Engineer: The target is an anti-sigma factor antagonist from Nocardioides: MYAENDLLDIAVTDHGDQTLVTLRGELDLATQGTFRTQVIDLLVSGSNRLVIDLSELDFLDSTGLGALIGIRRRAHALQGSMTLVCPTHAVMELFSIAGLEKVFDIRPSLDVALDSGVPQA

The starting binder is a nanobody: QVQLQESGGGLVQAGGSLRLSCAASGSTLSNYIMGWYRQAPGKLRELVAAINPGDTTIYADSVKGRFTISRDNAKNTVYLQMNSLKAEDTAVYYCNAFRVAGGEAYAYWGQGTQVTVSS

The two are predicted to dock like this:
Amino acid sequence: MYAENDLLDIAVTDHGDQTLVTLRGELDLATQGTFRTQVIDLLVSGSNRLVIDLSELDFLDSTGLGALIGIRRRAHALQGSMTLVCPTHAVMELFSIAGLEKVFDIRPSLDVALDSGVPQA
Amino acid sequence: QVQLQESGGGLVQAGGSLRLSCAASGSTLSNYIMGWYRQAPGKLRELVAAINPGDTTIYADSVKGRFTISRDNAKNTVYLQMNSLKAEDTAVYYCNAFRVAGGEAYAYWGQGTQVTVSS
Repeated sequence: MYAENDLLDIAVTDHGDQTLVTLRGELDLATQGTFRTQVIDLLVSGSNRLVIDLSELDFLDSTGLGALIGIRRRAHALQGSMTLVCPTHAVMELFSIAGLEKVFDIRPSLDVALDSGVPQA
Repeated sequence: QVQLQESGGGLVQAGGSLRLSCAASGSTLSNYIMGWYRQAPGKLRELVAAINPGDTTIYADSVKGRFTISRDNAKNTVYLQMNSLKAEDTAVYYCNAFRVAGGEAYAYWGQGTQVTVSS
């Protein structure tokens, strides 16, 4: 068995004043701590316009959902935002039963979620 | 604090049925989204079924038509009725309670109950 932290890959990319956080694997009880720590560090350092790409997230449970809610709250407290991109059907069903599909800012693609689509750097 | 205790697991032959129960203490379940998850050896944990306070339900594609989630608020208990069981349903089944209040998320898990389906 692999260590639980090996179940989530988090990639961070700058896109102007937006920060793209790409998730692969599982966001759940075992991995949500790593996710919260890394994203809170981004928020504290000033990266407060978050775009979180869920297109390759294989699994999300209620604990992982709680992490997303917590990050959204913190981003908004810092006058920023959290946009979610391309959740799978299974993830969308969980959002729906939790009453969160109208709470989260959900976009169908990175092209729609990112300003200009390509960083100017 | 919510404490969850699953029961009703066991050994059953393929084609058979089991009913899992999840009894809660420490708080009433009426405002929680209740869920059943399962994890087979060597596999990822997966959502099986969930029910919200308004009694809307969702099911994994692999169990639709065979499993039914329900709740009895008077008994503070959530059930998973599992019919037409298959070998691939063998797993530890976990109960989950989830609620969002005041911008905070609260999640609680049971210890799990083993379901083994023999062919």

Where do they meet?

Analyst: Numbering each chain sequentially, binder Ile33, Asn52 and Ile58 gather around the target's helical Ile97. CDR3 reaches target Ser62, Leu65, Gly66 and Arg73, while the framework covers target Phe59 and Asp61. All structures and binding changes here are computed, with no measurement to confirm them.

Engineer: What does arginine in place of Ala105 in CDR3 do?

Analyst: The mutant is predicted to bind far more weakly. Alanine rests against target Gly66, whereas arginine yields no reliable pose. A long, charged side chain probably cannot fit so close to the helix.

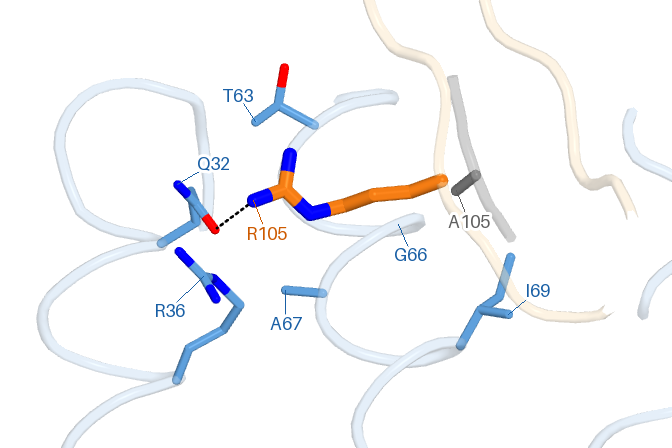
Arginine (orange) in place of Ala105 (gray), with target residues including Thr63, Gly66 and Ile69 in blue. Dashes in these pictures mark polar contacts in a single prediction; the text goes by what most predictions agree on, which may be fewer bonds.

Engineer: And arginine in place of Met34 in CDR1?

Analyst: Predicted binding is essentially unchanged. Neither residue keeps contact with the target, so the charge gains no partner there.

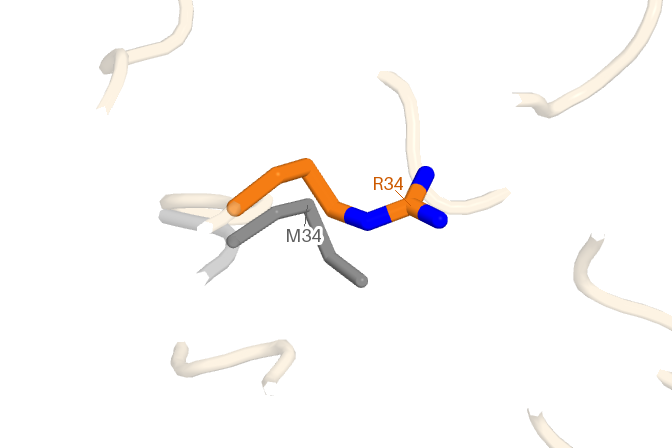
Arginine in place of Met34, with no target residue close enough to draw.

Engineer: Leucine in place of Ile51 in CDR2?

Analyst: Expected affinity stays about the same. These similar hydrophobic residues both merely graze target Ile97.

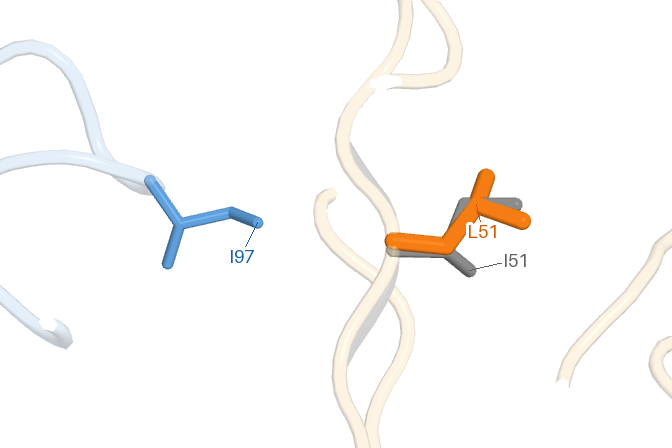
Leucine in place of Ile51, beside target Ile97.

Engineer: What about phenylalanine in place of Ala50 in CDR2?

Analyst: Predicted binding hardly moves. Alanine only brushes target Ile97, while the ring lies against both Leu94 and Ile97, but that added contact brings no evident benefit.

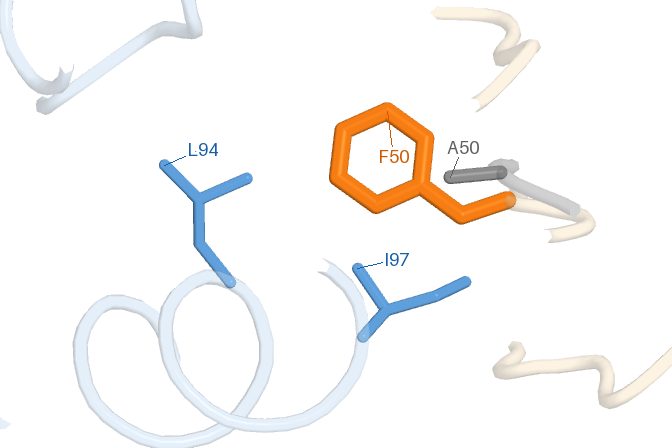
Phenylalanine in place of Ala50, with target Leu94 and Ile97.

Engineer: Isoleucine in place of Ala107 in CDR3?

Analyst: Predicted binding is again about level. Isoleucine presses against target Ser62 and Thr63, which alanine scarcely reaches, but it cannot hydrogen-bond to their hydroxyls.

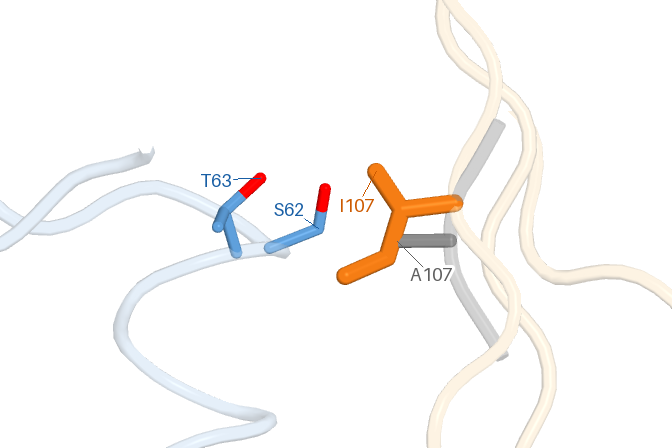
Isoleucine in place of Ala107, with target Ser62 and Thr63.

Engineer: Valine in place of Ala105?

Analyst: This mutant is predicted to bind more tightly and becomes the template for further edits. Valine keeps the contact with target Gly66 and adds Ser62, plausibly filling a small space. Binder Phe98 gains contact with target Leu94 and Ala98, and binder Val100 with target Leu100, although binder Trp109 loses its hydrogen bond to target Thr63.

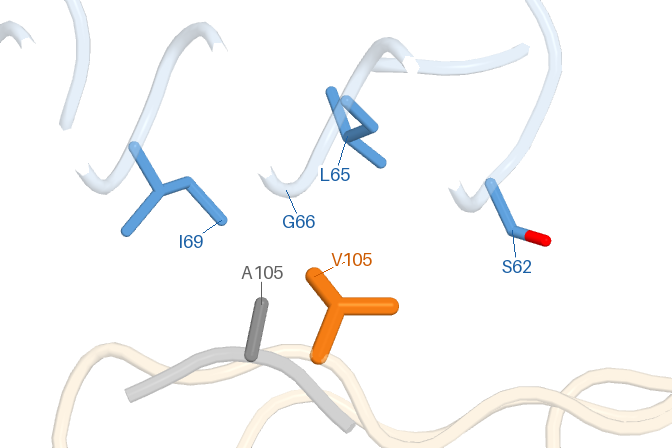
Valine in place of Ala105, with target Ser62, Leu65, Gly66 and Ile69.

Engineer: How about methionine in place of Asn52, leucine in place of Asn96 and asparagine in place of Ala107?

Analyst: Together they are expected to reduce affinity sharply. In the template, Asn52 hydrogen-bonds to the backbone of target Ile97, and Asn96 to target Ser62. The mutant has no dependable pose. Methionine and leucine side chains cannot make those bonds, which may explain the loss, though no edit is isolated.

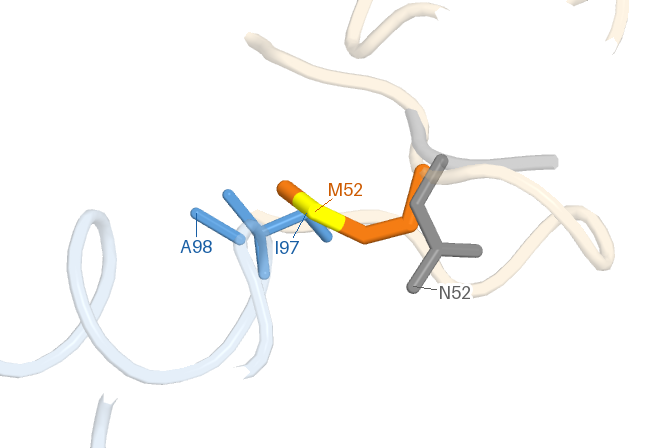
Methionine in place of Asn52, laid onto the earlier design's pose beside target Ile97 and Ala98.

Engineer: Tryptophan in place of Met34, serine in place of Gly103 and aspartate in place of Ala107?

Analyst: Predicted binding is greatly improved, and all three enter the template. Where alanine grazed target Ser62, Asp107 hydrogen-bonds to Ser62, Thr63 and the Thr63 backbone. Ser103 in CDR3 lies against target Arg73 and hydrogen-bonds to it, replacing glycine's backbone bond, while binder Glu104 loses its salt bridge to that arginine. Trp34 makes no lasting target contact. A carboxylate suits hydroxyls and backbone amides, so Asp107 is a plausible contributor, but the gain belongs to the set.

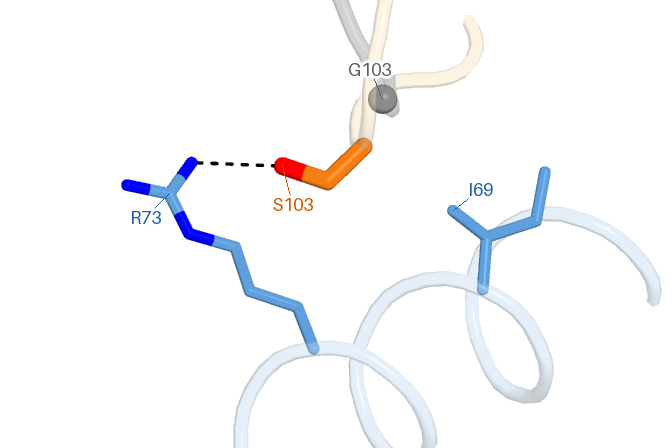
Serine in place of Gly103, with target Ile69 and Arg73.

Engineer: Isoleucine in place of Arg99 in CDR3?

Analyst: It is expected to enhance affinity and joins the template. Neither residue steadily touches the target, and binder Val100 loses contact with target Ile69, so the contacts do not explain the gain.

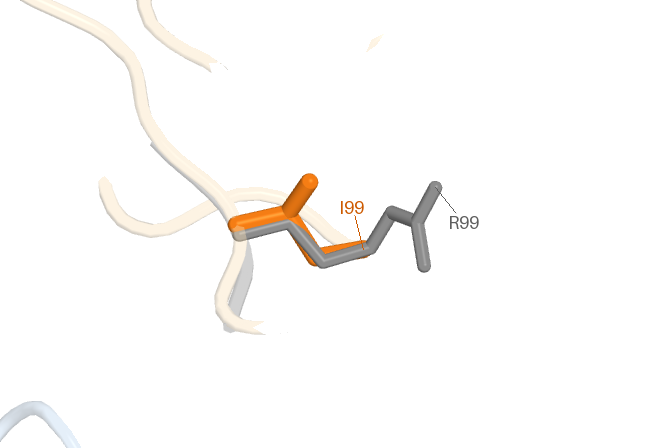
Isoleucine in place of Arg99, with no target residue close enough to draw.

Engineer: Leucine in place of Asp55, isoleucine in place of Val100 and glycine in place of Ser103?

Analyst: Predicted binding is about unchanged, so the template stays. Binder position 55 remains off the interface. Binder Ile100 keeps target Leu100 and adds Ile69, while Gly103 trades packing against target Arg73 for a backbone hydrogen bond. Serine seems dispensable here, unless the edits offset one another.

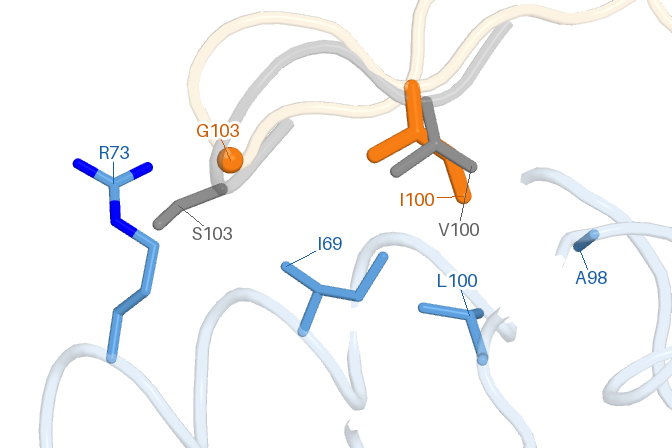
Isoleucine in place of Val100 and glycine in place of Ser103, with target Ile69, Arg73, Ala98 and Leu100.

Engineer: Methionine in place of Ile58, serine in place of Phe98 and leucine in place of Val100?

Analyst: Predicted binding is severely reduced, and no trustworthy pose emerges. In the template, Ile58 touches target Glu93 and Ile97, Val100 touches target Leu100, and Phe98 spans target Ser62, Leu65, Leu94 and Ala98. Serine could leave that largely hydrophobic patch uncovered, though the other edits may share the blame.

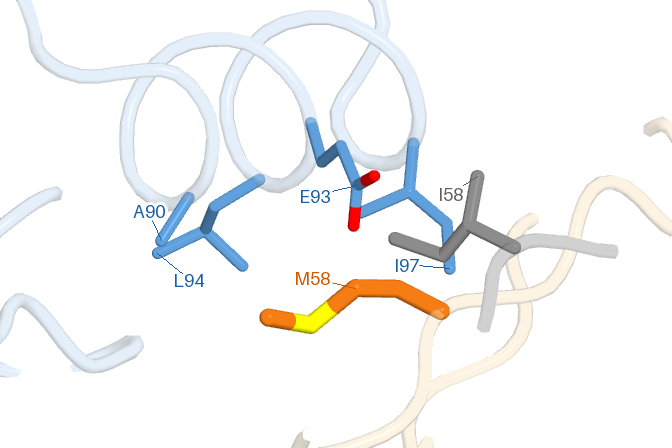
Methionine in place of Ile58, with target Ala90, Glu93, Leu94 and Ile97.

Engineer: Methionine in place of Val105?

Analyst: This mutant is predicted to bind more weakly. Methionine keeps target Ser62 and Gly66 but exchanges Leu65 for Ile69. Binder Asp107 also loses its bond to the target's Thr63 backbone. Alongside alanine and arginine, this suggests a shallow space that valine fills and longer side chains overrun.

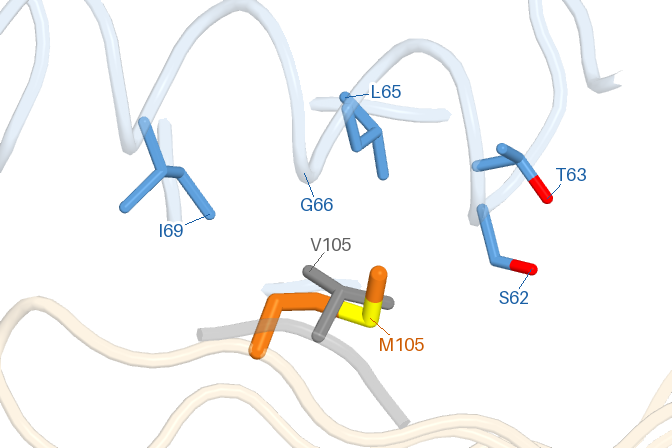
Methionine in place of Val105, with target Ser62, Thr63, Leu65, Gly66 and Ile69.

Engineer: Proline in place of Ile51, arginine in place of Asn52 and leucine in place of Ser103?

Analyst: They are expected to reduce affinity greatly. The pose shifts: Arg52 leaves target Ile97 and only skims Phe59, Glu93 and Leu94, while binder Leu103 meets target Arg73 and Val103. Framework Arg45 loses its salt bridge to target Asp61. Proline or the bulky arginine may disturb how CDR2 sits, but their effects cannot be separated from leucine's.

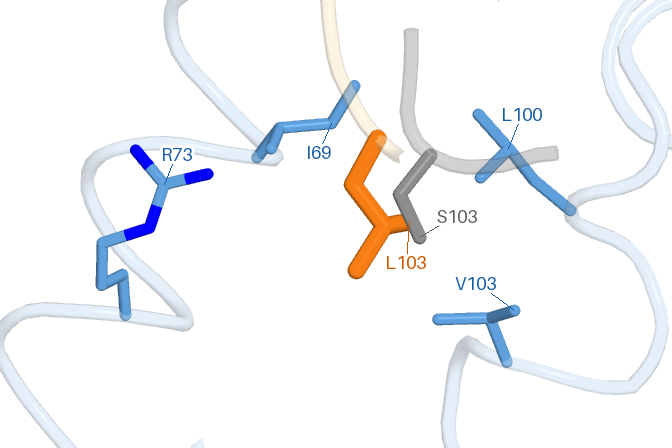
Leucine in place of Ser103, with the old binder laid onto the new pose near target Ile69, Arg73, Leu100 and Val103.

Engineer: Aspartate in place of Asn52, serine in place of Thr56 and lysine in place of Ser103?

Analyst: The mutant is predicted to bind much more weakly. Asp52 still meets target Ile97, Ser56 still grazes it, and Lys103 meets target Arg73, but binder Arg45 loses its bridge to target Asp61. Charge may matter, with a carboxylate against a hydrophobic residue and lysine beside another positive group.

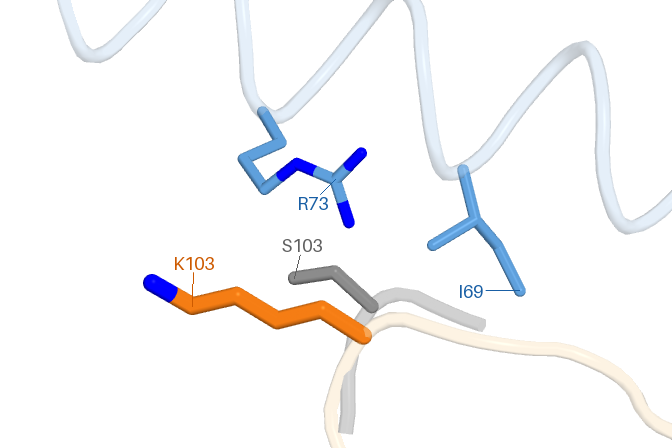
Lysine in place of Ser103, with target Ile69 and Arg73.

Engineer: And serine in place of Thr56 alone?

Analyst: Predicted binding is effectively unchanged, and the edit is not kept. Either CDR2 residue just brushes target Ile97. That points to the edits at 52 or 103, or both, for the preceding loss.

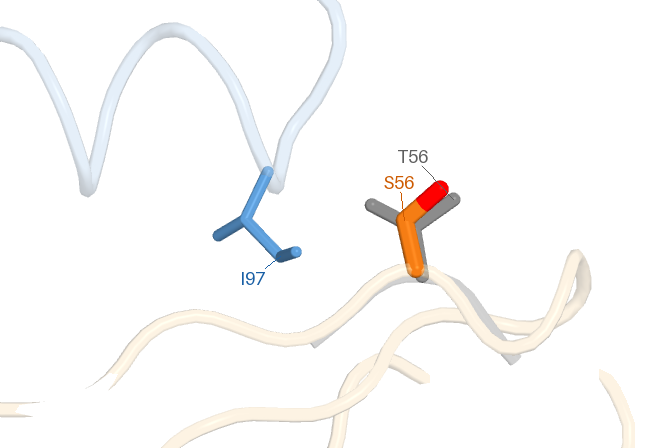
Serine in place of Thr56, beside target Ile97.

Engineer: Serine in place of Asn52, methionine in place of Thr56 and lysine in place of Ile58?

Analyst: Predicted binding is strongly reduced. All three lie against target Ile97, and Lys58 even adds a salt bridge to target Glu93, so the contacts offer no clear explanation.

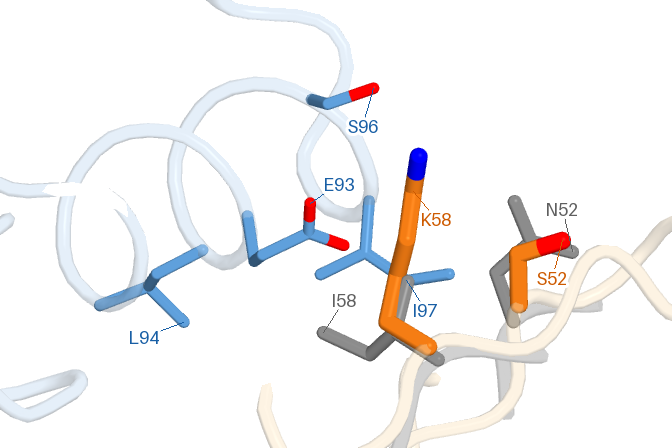
Lysine in place of Ile58 and serine in place of Asn52, with target Glu93, Leu94, Ser96 and Ile97.

Engineer: Which design comes out best?

Analyst: The template carrying Trp34, Ile99, Ser103, Val105 and Asp107, which is predicted to bind far more tightly than the start: QVQLQESGGGLVQAGGSLRLSCAASGSTLSNYIWGWYRQAPGKLRELVAAINPGDTTIYADSVKGRFTISRDNAKNTVYLQMNSLKAEDTAVYYCNAFIVAGSEVYDYWGQGTQVTVSS

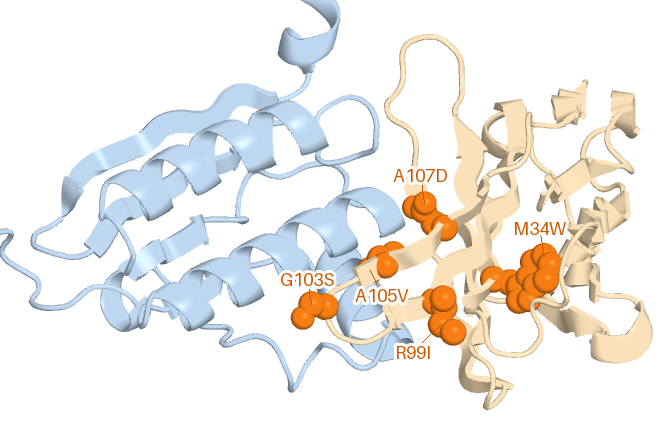
The final complex, with the target pale blue, the binder pale orange and side chains that differ from the start as orange spheres.

Engineer: What does this target want from a binder?

Analyst: The predictions favor hydrophobic cover for its helices: binder Phe98 over target Leu65, Leu94 and Ala98, binder Ile33 and Ile58 around target Ile97, and a compact valine at 105 against target Gly66. Target Ser62 and Thr63 appear to suit hydrogen-bonding partners, supplied by binder Asn96 and Asp107, while framework Arg45 pairs with target Asp28 and Asp61. Isoleucine is favored over arginine at binder position 99, for unclear reasons.

They argue against long side chains at binder position 105, and for caution in replacing Asn52, Ile58, Asn96 or Phe98, although those losses all come from combined edits. Extra contact alone, even a salt bridge, does not ensure tighter predicted binding.